Side-chain preferences of an antibody Fv against a bacterial GIY-YIG nuclease family protein

The surface covered by the antibody lay across a strand, neighbouring helices and several loops of its target, a bacterial GIY-YIG nuclease family protein. It mixed charged side chains with aromatic and aliphatic ones.

Target sequence: MRRHRYFVYILSNKYDTTLYIGFTNDLRRRLTEHREKLSEFSSKYRLTKLVYFEEHQYVLNARQRERTLKHWNREWKDKLVSDVNPDWRDLSDQIPLD

Starting Fv: VH: QVQLVQSGAEVKKPGSSVKVSCKASGYTFNTDFDSWVRQAPGQGLEWMGRIYFLLGTANYAQKFQGRVTITADKSTSTAYMELSSLRSEDTAVYYCARASLNLGSYLTMQYWGQGTTVTVSS VL: QSVLTQPPSASGTPGQRVTISCSGSSSNVAGLYINWYQQLPGTAPKLLIYDNNQRRRGVPDRFSGSKSGTSASLAISGLQSEDEADYYCAAYDLFDRVYVFGGGIKLTVL

Predicted complex (target, then binder):
Amino acid sequence: MRRHRYFVYILSNKYDTTLYIGFTNDLRRRLTEHREKLSEFSSKYRLTKLVYFEEHQYVLNARQRERTLKHWNREWKDKLVSDVNPDWRDLSDQIPLD
Amino acid sequence: QVQLVQSGAEVKKPGSSVKVSCKASGYTFNTDFDSWVRQAPGQGLEWMGRIYFLLGTANYAQKFQGRVTITADKSTSTAYMELSSLRSEDTAVYYCARASLNLGSYLTMQYWGQGTTVTVSS
Amino acid sequence: QSVLTQPPSASGTPGQRVTISCSGSSSNVAGLYINWYQQLPGTAPKLLIYDNNQRRRGVPDRFSGSKSGTSASLAISGLQSEDEADYYCAAYDLFDRVYVFGGGIKLTVL
């Protein structure tokens, strides 16, 4: 049985001062795309650290989750990341293999 | 569909420890949580803590801080709850429950184990 | 610490509609996402409603959830004898990092 994979994710810059919330069906490719845009920003504003992600089986659930998270104020987003990833480390090495 | 199977009932003396296992089968995600909930005879549900499988990070209810340890083995899809310094009031049914962000916004306990009875008596 | 409060019991007769309440002590718990669990005698709890009003797959549509402010409700229409159970509201307090259950309500079907 083929497993459909959808991800809701949060990127931060180096200093964890700016967050980006996204949705994708290919987290590795999407992260690479974010990192390839480095020439558009100074390193202090680059949103390239993967600090959070969730896996979803159904696209509509993932889209709704992305919308919900985007509407949270910054304090709630910070608490979500800190609850599961207290060190705010880059989770790129944790992305599931296909 | 996920199934959780817990280890068998245990009888323990005060001051000892108990370790209950919870093995998951079916489709699971590394971004899942395993929660532990206990229920004393005739009482309500009491959350003890949870572990986040992806990073192995655990949080505990303050009442159990220092006495409970929750761990996980991703390779076997198994979580463990160890409760130390047991007292008679720790006599309860201990449930594991699995929460996936695939359903519900946070720590929605979709799947429950059958429960493990722990009896603490002298 | 956040608290969810439920009355200890409720009753109804077959075919009636019953409403089970749940009141939060702070917006950290009642302001986000309320889940409802059913526990039949001698069994593990079962998720009925998640995120205030979302019915889990396989749960009959006579079960419905709602939330207003810090209060949440589970309504059961067309009450049946197999609905006799304990019902718990619950929510995760993200700030205090604690999952909170209400005290549970015993529903008797007469």
């Amino acid at each position: 049985m083929r497993r459909h994979r959808y991800f809701v994710y949060i990127l931060s810059n180096k200093y964890d001062t700016t967050l980006y919330i996204g949705f994708t069906n290919d987290l590795r490719r999407r992260l690479t795309e974010h990192r390839e845009k480095l020439s558009e920003f100074s390193s202090k504003y680059r949103l390239t650290k993967l600090v959070y992600f969730e896996e979803h089986q159904y696209v509509l659930n993932a889209r709704q989750r992305e919308r919900t998270l985007k509407h949270w104020n910054r304090e709630w987003k910070d608490k979500l990341v800190s609850d599961v990833n207290p060190d705010w480390r880059d989770l790129s090495d944790q992305i599931p293999l296909d | 569909q996920v199934q959780l199977v817990q280890s068998g009932a245990e009888v323990k003396k005060p001051g000892s420890s108990v370790k209950v296992s919870c093995k998951a089968s079916g489709y699971t995600f590394n971004t899942d949580f395993d929660s532990w909930v206990r229920q004393a005879p005739g009482q309500g549900l009491e959350w003890m803590g949870r572990i986040y499988f992806l990073l192995g990070t655990a949080n505990y209810a303050q009442k159990f801080q220092g006495r409970v340890t929750i761990t996980a083995d991703k390779s076997t899809s198994t979580a463990y709850m160890e409760l130390s310094s047991l007292r008679s009031e720790d006599t309860a049914v201990y449930y594991c429950a699995r929460a996936s962000l695939n359903l519900g916004s946070y720590l929605t306990m979709q799947y429950w184990g059958q429960g493990t009875t722990v009896t603490v008596s002298s | 610490q956040s608290v969810l409060t439920q009355p200890p019991s409720a009753s109804g007769t077959p075919g009636q509609r019953v409403t089970i309440s749940c009141s939060g002590s702070s917006s950290n718990v009642a302001g986000l996402y309320i889940n409802w669990y059913q526990q039949l005698p001698g069994t593990a709890p079962k998720l009925l409603i998640y995120d205030n009003n979302q019915r889990r797959r396989g749960v009959p549509d006579r079960f419905s959830g709602s939330k207003s402010g810090t209060s949440a409700s589970l309504a059961i229409s067309g009450l049946q004898s197999e609905d006799e159970a304990d019902y718990y509201c619950a929510a995760y307090d993200l700030f205090d990092r604690v999952y909170v259950f209400g005290g549970g309500i015993k529903l008797t079907v007469l």

All structures and binding outcomes described here were predicted by computation, and none was measured. Binder residues are labelled VH or VL, and those without a chain label belong to the target. Numbering runs sequentially along each chain and follows no antibody scheme. Each mutant carried one change and was compared with the parent, the best design up to that point, which was replaced only when a mutant improved on it.

The first change, VL R57→F, fell in CDR-L2, where the arginine only grazed target Y58. Given the phenylalanine, the Fv was predicted to bind much as before. The ring found no lasting partner, which suggested that the original contact had contributed little.

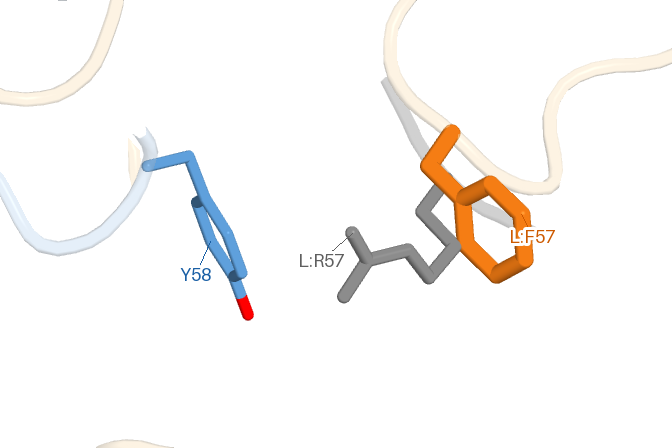
VL R57→F near target Y58, with the old side chain in gray, the new one in orange and the target in blue. In every panel, a dashed line is a polar contact in that particular model; a bond that most other predictions lack is treated as absent in the text.

VH N59→E replaced a CDR-H2 asparagine that was hydrogen-bonded to target D83. The change hurt predicted binding severely. The glutamate set a negative charge beside that of D83, probably turning attraction into repulsion, and the backbone of VH S105 also lost its hydrogen bond to R65.

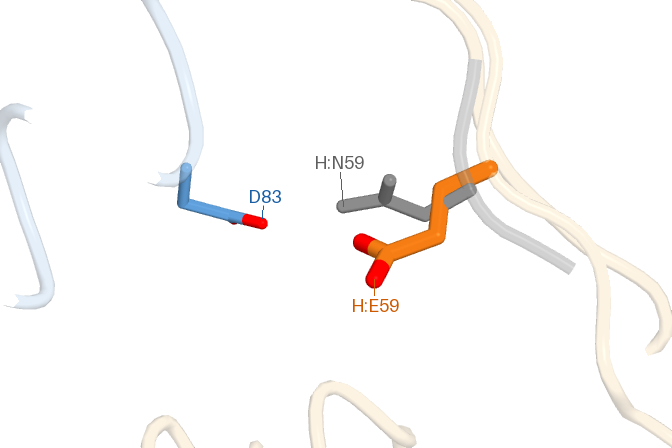
VH N59→E beside target D83.

VL F95→W enlarged a CDR-L3 ring that rested against target E75, W76 and K79. The modelled hold on the target was essentially unchanged. Tryptophan still met E75 and K79, although no longer W76, so either aromatic side chain seemed adequate here.

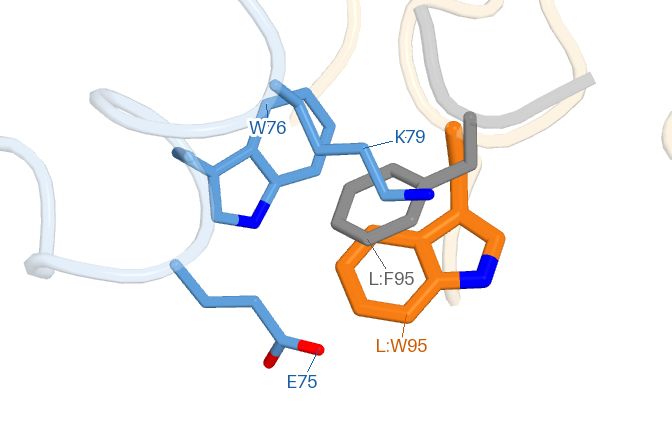
VL F95→W with target E75, W76 and K79.

VH L55→W altered a CDR-H2 leucine lying among target N85, L91 and Q94. Following this change, the complex showed greatly impaired binding in the prediction. The indole touched P86, R89 and L91, while VH T31 and VH T57 lost their hydrogen bonds to the target backbone. Its bulk may have pushed the VH loops out of register.

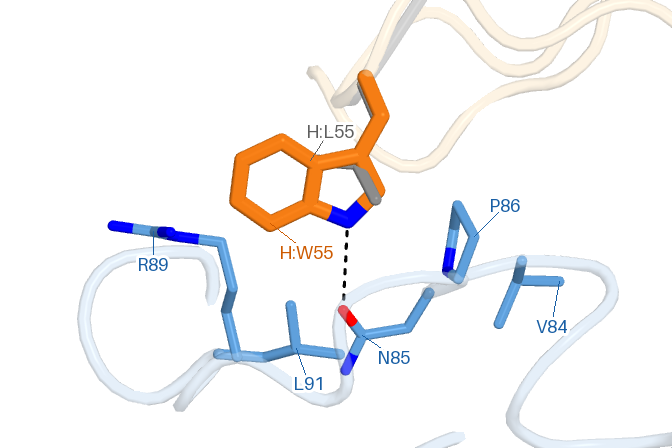
VH L55→W, with the old binder laid onto the new pose, among target V84, N85, P86, R89 and L91.

VH F29→S removed a CDR-H1 ring that leaned on target E55. This mutant was predicted to be a stronger binder than the parent. Serine stayed in contact with E55 and hydrogen-bonded to it, and VH Y27 gained a bond to the same residue. A carboxylate was probably better served by hydroxyl groups than by a nonpolar ring. The mutant became the new parent.

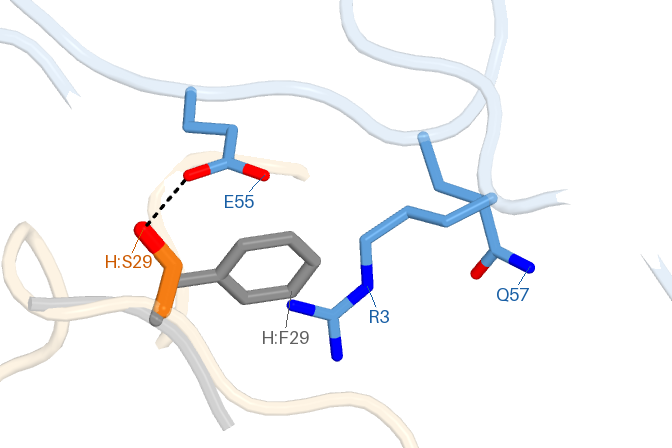
VH F29→S with target R3, E55 and Q57.

VH T57→W replaced the CDR-H2 threonine that bonded to the backbone of target V84. With tryptophan there, the Fv was expected to bind less well. The ring lay against P86, but this apparently did not repay the missing hydrogen bond.

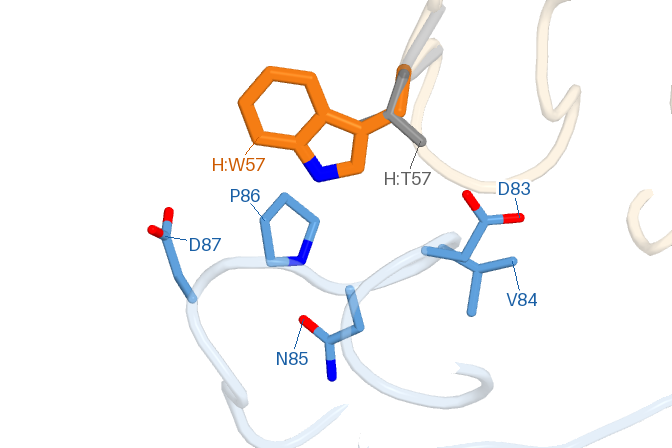
VH T57→W along target residues D83 to D87.

VH N102→T concerned a CDR-H3 asparagine that touched target H56 and Q57, bonded to the Q57 backbone, and reached N61 through its own backbone. The change was neutral for computed binding. Of those contacts only the backbone bond to N61 survived, while VH Y106 gained contact with V84. The amide's interactions therefore seemed minor or readily offset.

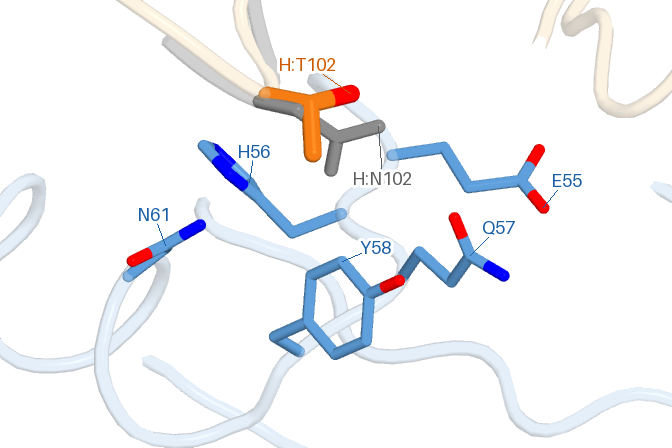
VH N102→T with target H56, Q57, Y58 and N61.

VH Y27→E exchanged a CDR-H1 tyrosine that lay against target R3 and Q57 and hydrogen-bonded to E55 and the H4 backbone. The predicted grip on the target loosened. Glutamate made only a hydrogen bond to Q57. It lacked the ring's broad surface and could not readily donate a bond to E55, which plausibly explained the loss.

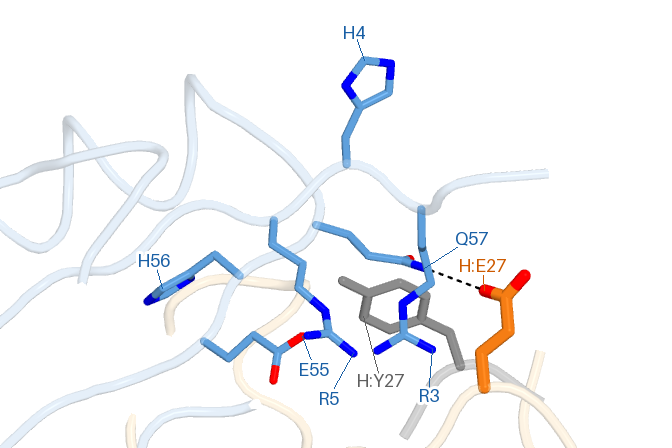
VH Y27→E with target R3, H4, E55 and Q57.

VH F53→L changed a CDR-H2 residue that had no persistent contact with the target. The resulting complex showed poorer modelled binding. Leucine made no such contact either, so direct interactions did not explain the result. Hydrogen bonds from VH K74 to Q94 and from VH S105 to R65 disappeared, hinting that the ring had helped to shape the binding surface.

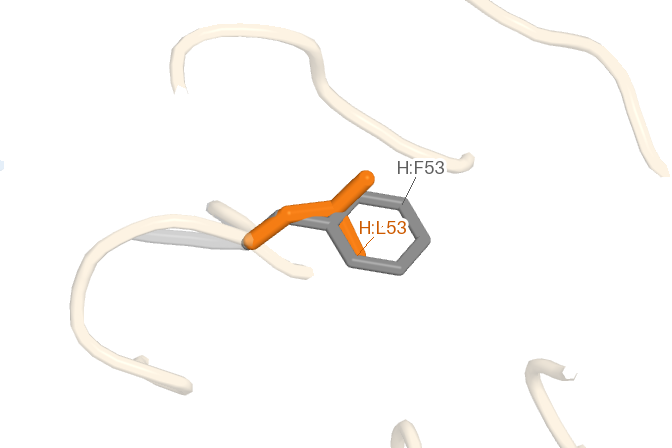
VH F53→L, with no target residue near enough to be drawn.

VL Y92→R replaced a CDR-L3 tyrosine that both rested on target D83 and hydrogen-bonded to it. The mutant was predicted to be a far weaker binder than the parent. Arginine did form a salt bridge with D83, but the bonds from VH N59 to D83 and from VH S105 to R65 were lost. Since VH R50 and VL R97 already paired with this aspartate, another cation may have crowded the arrangement.

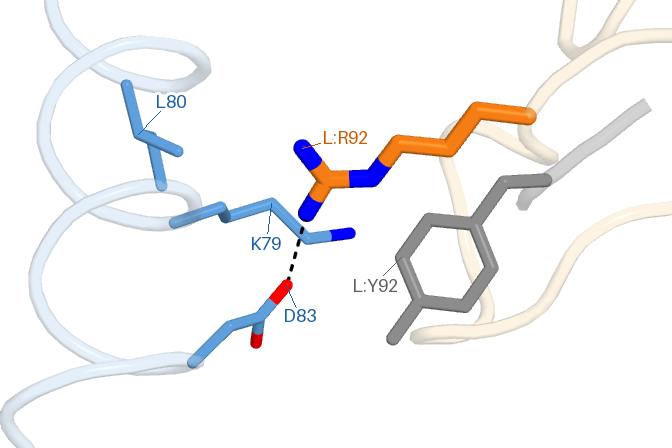
VL Y92→R with target K79, L80 and D83.

VH L101→I moved the branch point of a CDR-H3 residue that touched target E54 and bonded through its backbone to H56. Given isoleucine, the Fv was expected to bind about equally well. Both contacts persisted, so the two isomers appeared interchangeable.

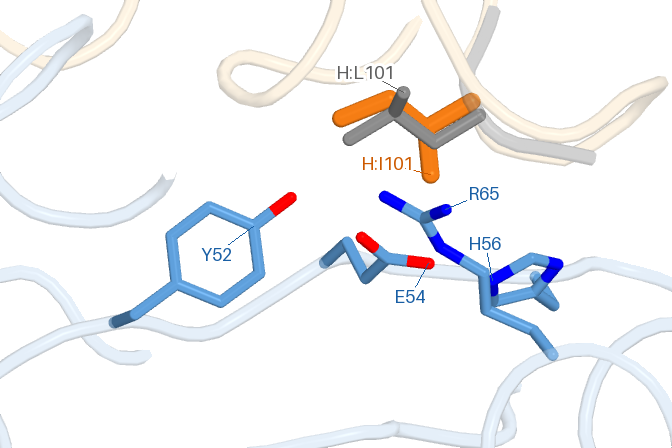
VH L101→I with target Y52, E54, H56 and R65.

VL Y92→N returned to the tyrosine whose ring and hydroxyl met target D83. The change reduced predicted binding. Asparagine made no stable contact, and the neighbouring VL L94 and VL F95 lost touch with D83 and W76, respectively. Together with the arginine mutant, this suggested that the site suited an uncharged donor long enough to reach D83.

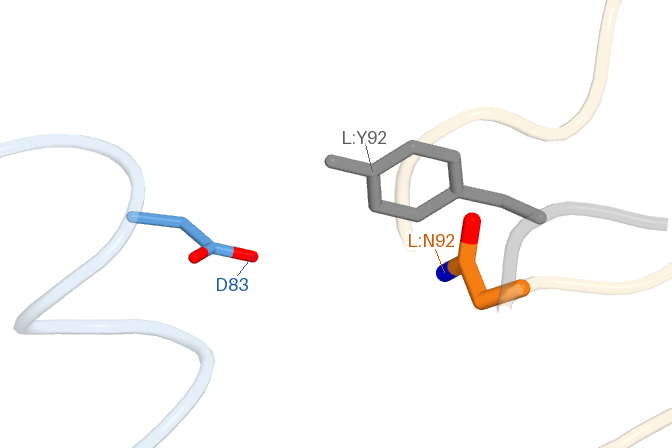
VL Y92→N near target D83.

VL L94→E altered a CDR-L3 leucine seated against target K79, L80 and D83. The computed hold on the target slackened sharply. Glutamate stayed against K79 and bonded to it through its backbone, but left L80 and D83. The VH R50 salt bridge and VH N59 hydrogen bond to D83 also broke. The acid probably both removed nonpolar contact and disturbed the network around the aspartate.

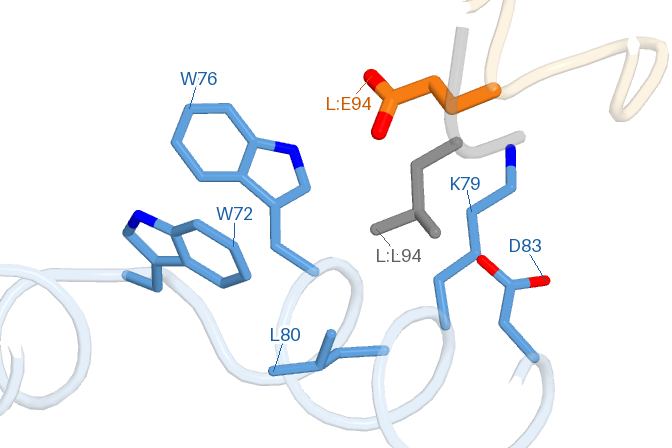
VL L94→E among target W72, W76, K79, L80 and D83.

VH L101→R put a positive charge in place of the leucine next to target E54 and H56. The complex showed little difference in predicted binding. Arginine kept the old contacts and added a salt bridge to E54 and a hydrogen bond to target Y52, but it also approached R65. Repulsion from that like charge may have cancelled the gains.

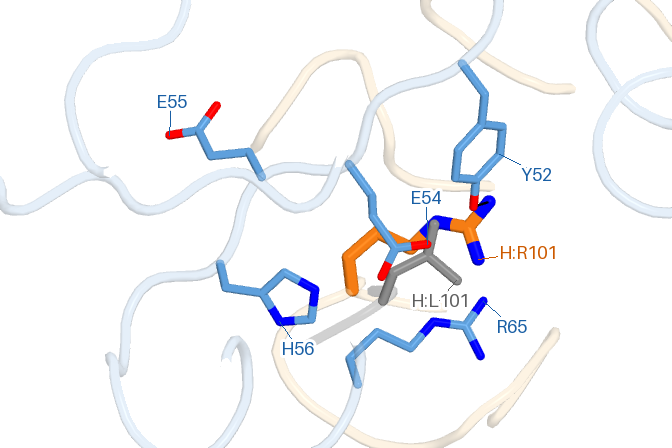
VH L101→R with target Y52, E54, H56 and R65.

VH L101→H substituted an imidazole for the same leucine, with its contact to E54 and backbone bond to H56. This mutant was computed to bind more strongly than the parent. Histidine preserved both interactions and also settled against H56, which VH N102 ceased to touch. A compact polar ring may have suited the site better than an aliphatic group, without bringing arginine's full charge near R65. The mutant, which also carried VH F29→S, became the parent.

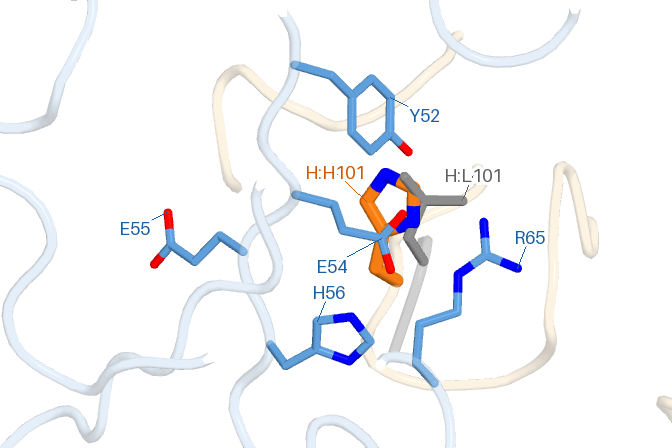
VH L101→H with target Y52, E54, H56 and R65.

VL R97→S shortened a CDR-L3 arginine that lay against target D83 and formed a salt bridge with it. With serine, the Fv was predicted to bind much like the parent. The hydroxyl hydrogen-bonded to D83, so a neutral donor seemed sufficient, perhaps because VH R50 still supplied a countercharge.

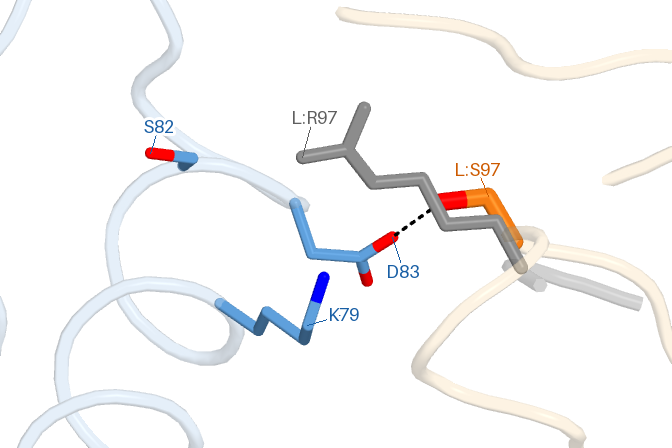
VL R97→S with target K79, S82 and D83.

VH L55→F revisited the leucine among target N85, L91 and Q94. The change was very damaging to modelled binding. Phenylalanine retained L91 and Q94 but not N85, and hydrogen bonds from VH T57, VH N59 and VH K74 were lost. Both aromatic replacements thus broke the bond to the V84 backbone, consistent with a site that could not take a ring without displacing its neighbours.

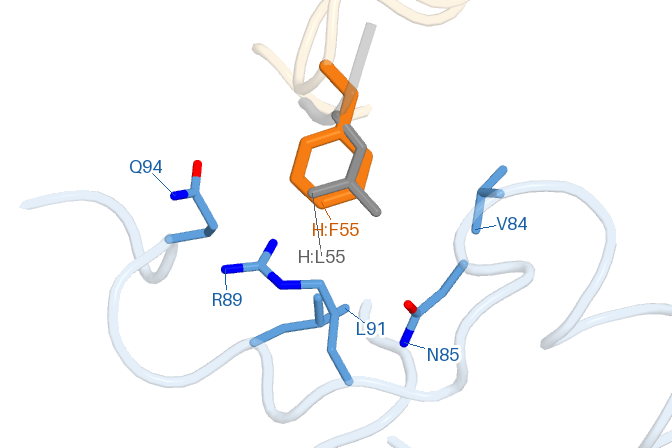
VH L55→F among target V84, N85, R89, L91 and Q94.

VH T28→S took a methyl group from a CDR-H1 residue whose backbone bonded to target R3. The predicted hold stayed about the same. The bond remained, presumably because it did not depend on the side chain.

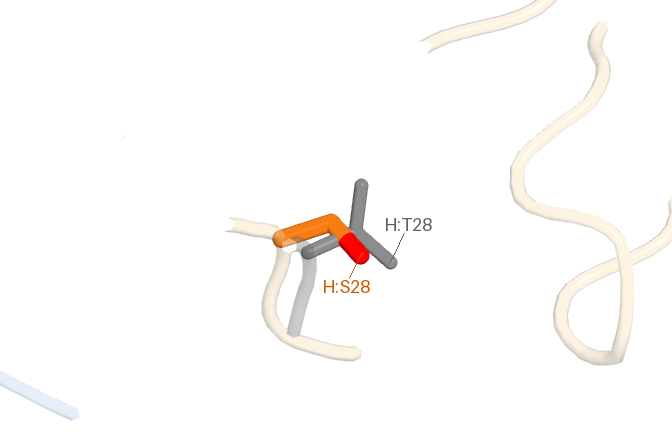
VH T28→S, with no target residue close enough to be shown.

The best design overall combined VH F29→S and VH L101→H. It was predicted to bind far better than the starting Fv, and its interface was modelled with confidence.

Final Fv: VH: QVQLVQSGAEVKKPGSSVKVSCKASGYTSNTDFDSWVRQAPGQGLEWMGRIYFLLGTANYAQKFQGRVTITADKSTSTAYMELSSLRSEDTAVYYCARASHNLGSYLTMQYWGQGTTVTVSS VL: QSVLTQPPSASGTPGQRVTISCSGSSSNVAGLYINWYQQLPGTAPKLLIYDNNQRRRGVPDRFSGSKSGTSASLAISGLQSEDEADYYCAAYDLFDRVYVFGGGIKLTVL

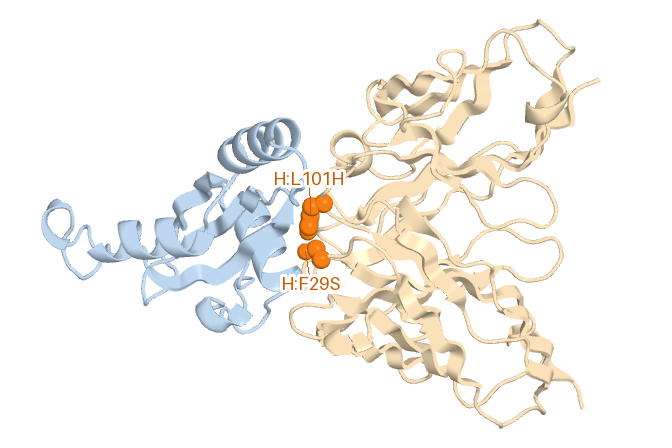
The whole final complex, with the target in pale blue, the binder in pale orange and the side chains that differ from the start as orange spheres.

Taken together, the predictions favored a binder that surrounded target D83 with hydrogen-bond donors, notably asparagine at VH 59 and tyrosine at VL 92, alongside the VH R50 salt bridge. They favored leucine on either side of this network, at VL 94 against K79 and L80 and at VH 55 against N85, L91 and Q94, with threonine at VH 57 bonding to the V84 backbone. Along the polar stretch from E54 to Q57, they preferred a small hydroxyl side chain at VH 29, tyrosine at VH 27 and histidine at VH 101. Phenylalanine at VH 53 was worth keeping despite its lack of direct contact, whereas VH 28, VH 102, VL 57, VL 95 and VL 97 tolerated the substitutions tried. The changes most to be avoided, by their predicted cost, were an acid near D83, an arginine at VL 92 and an aromatic ring at VH 55.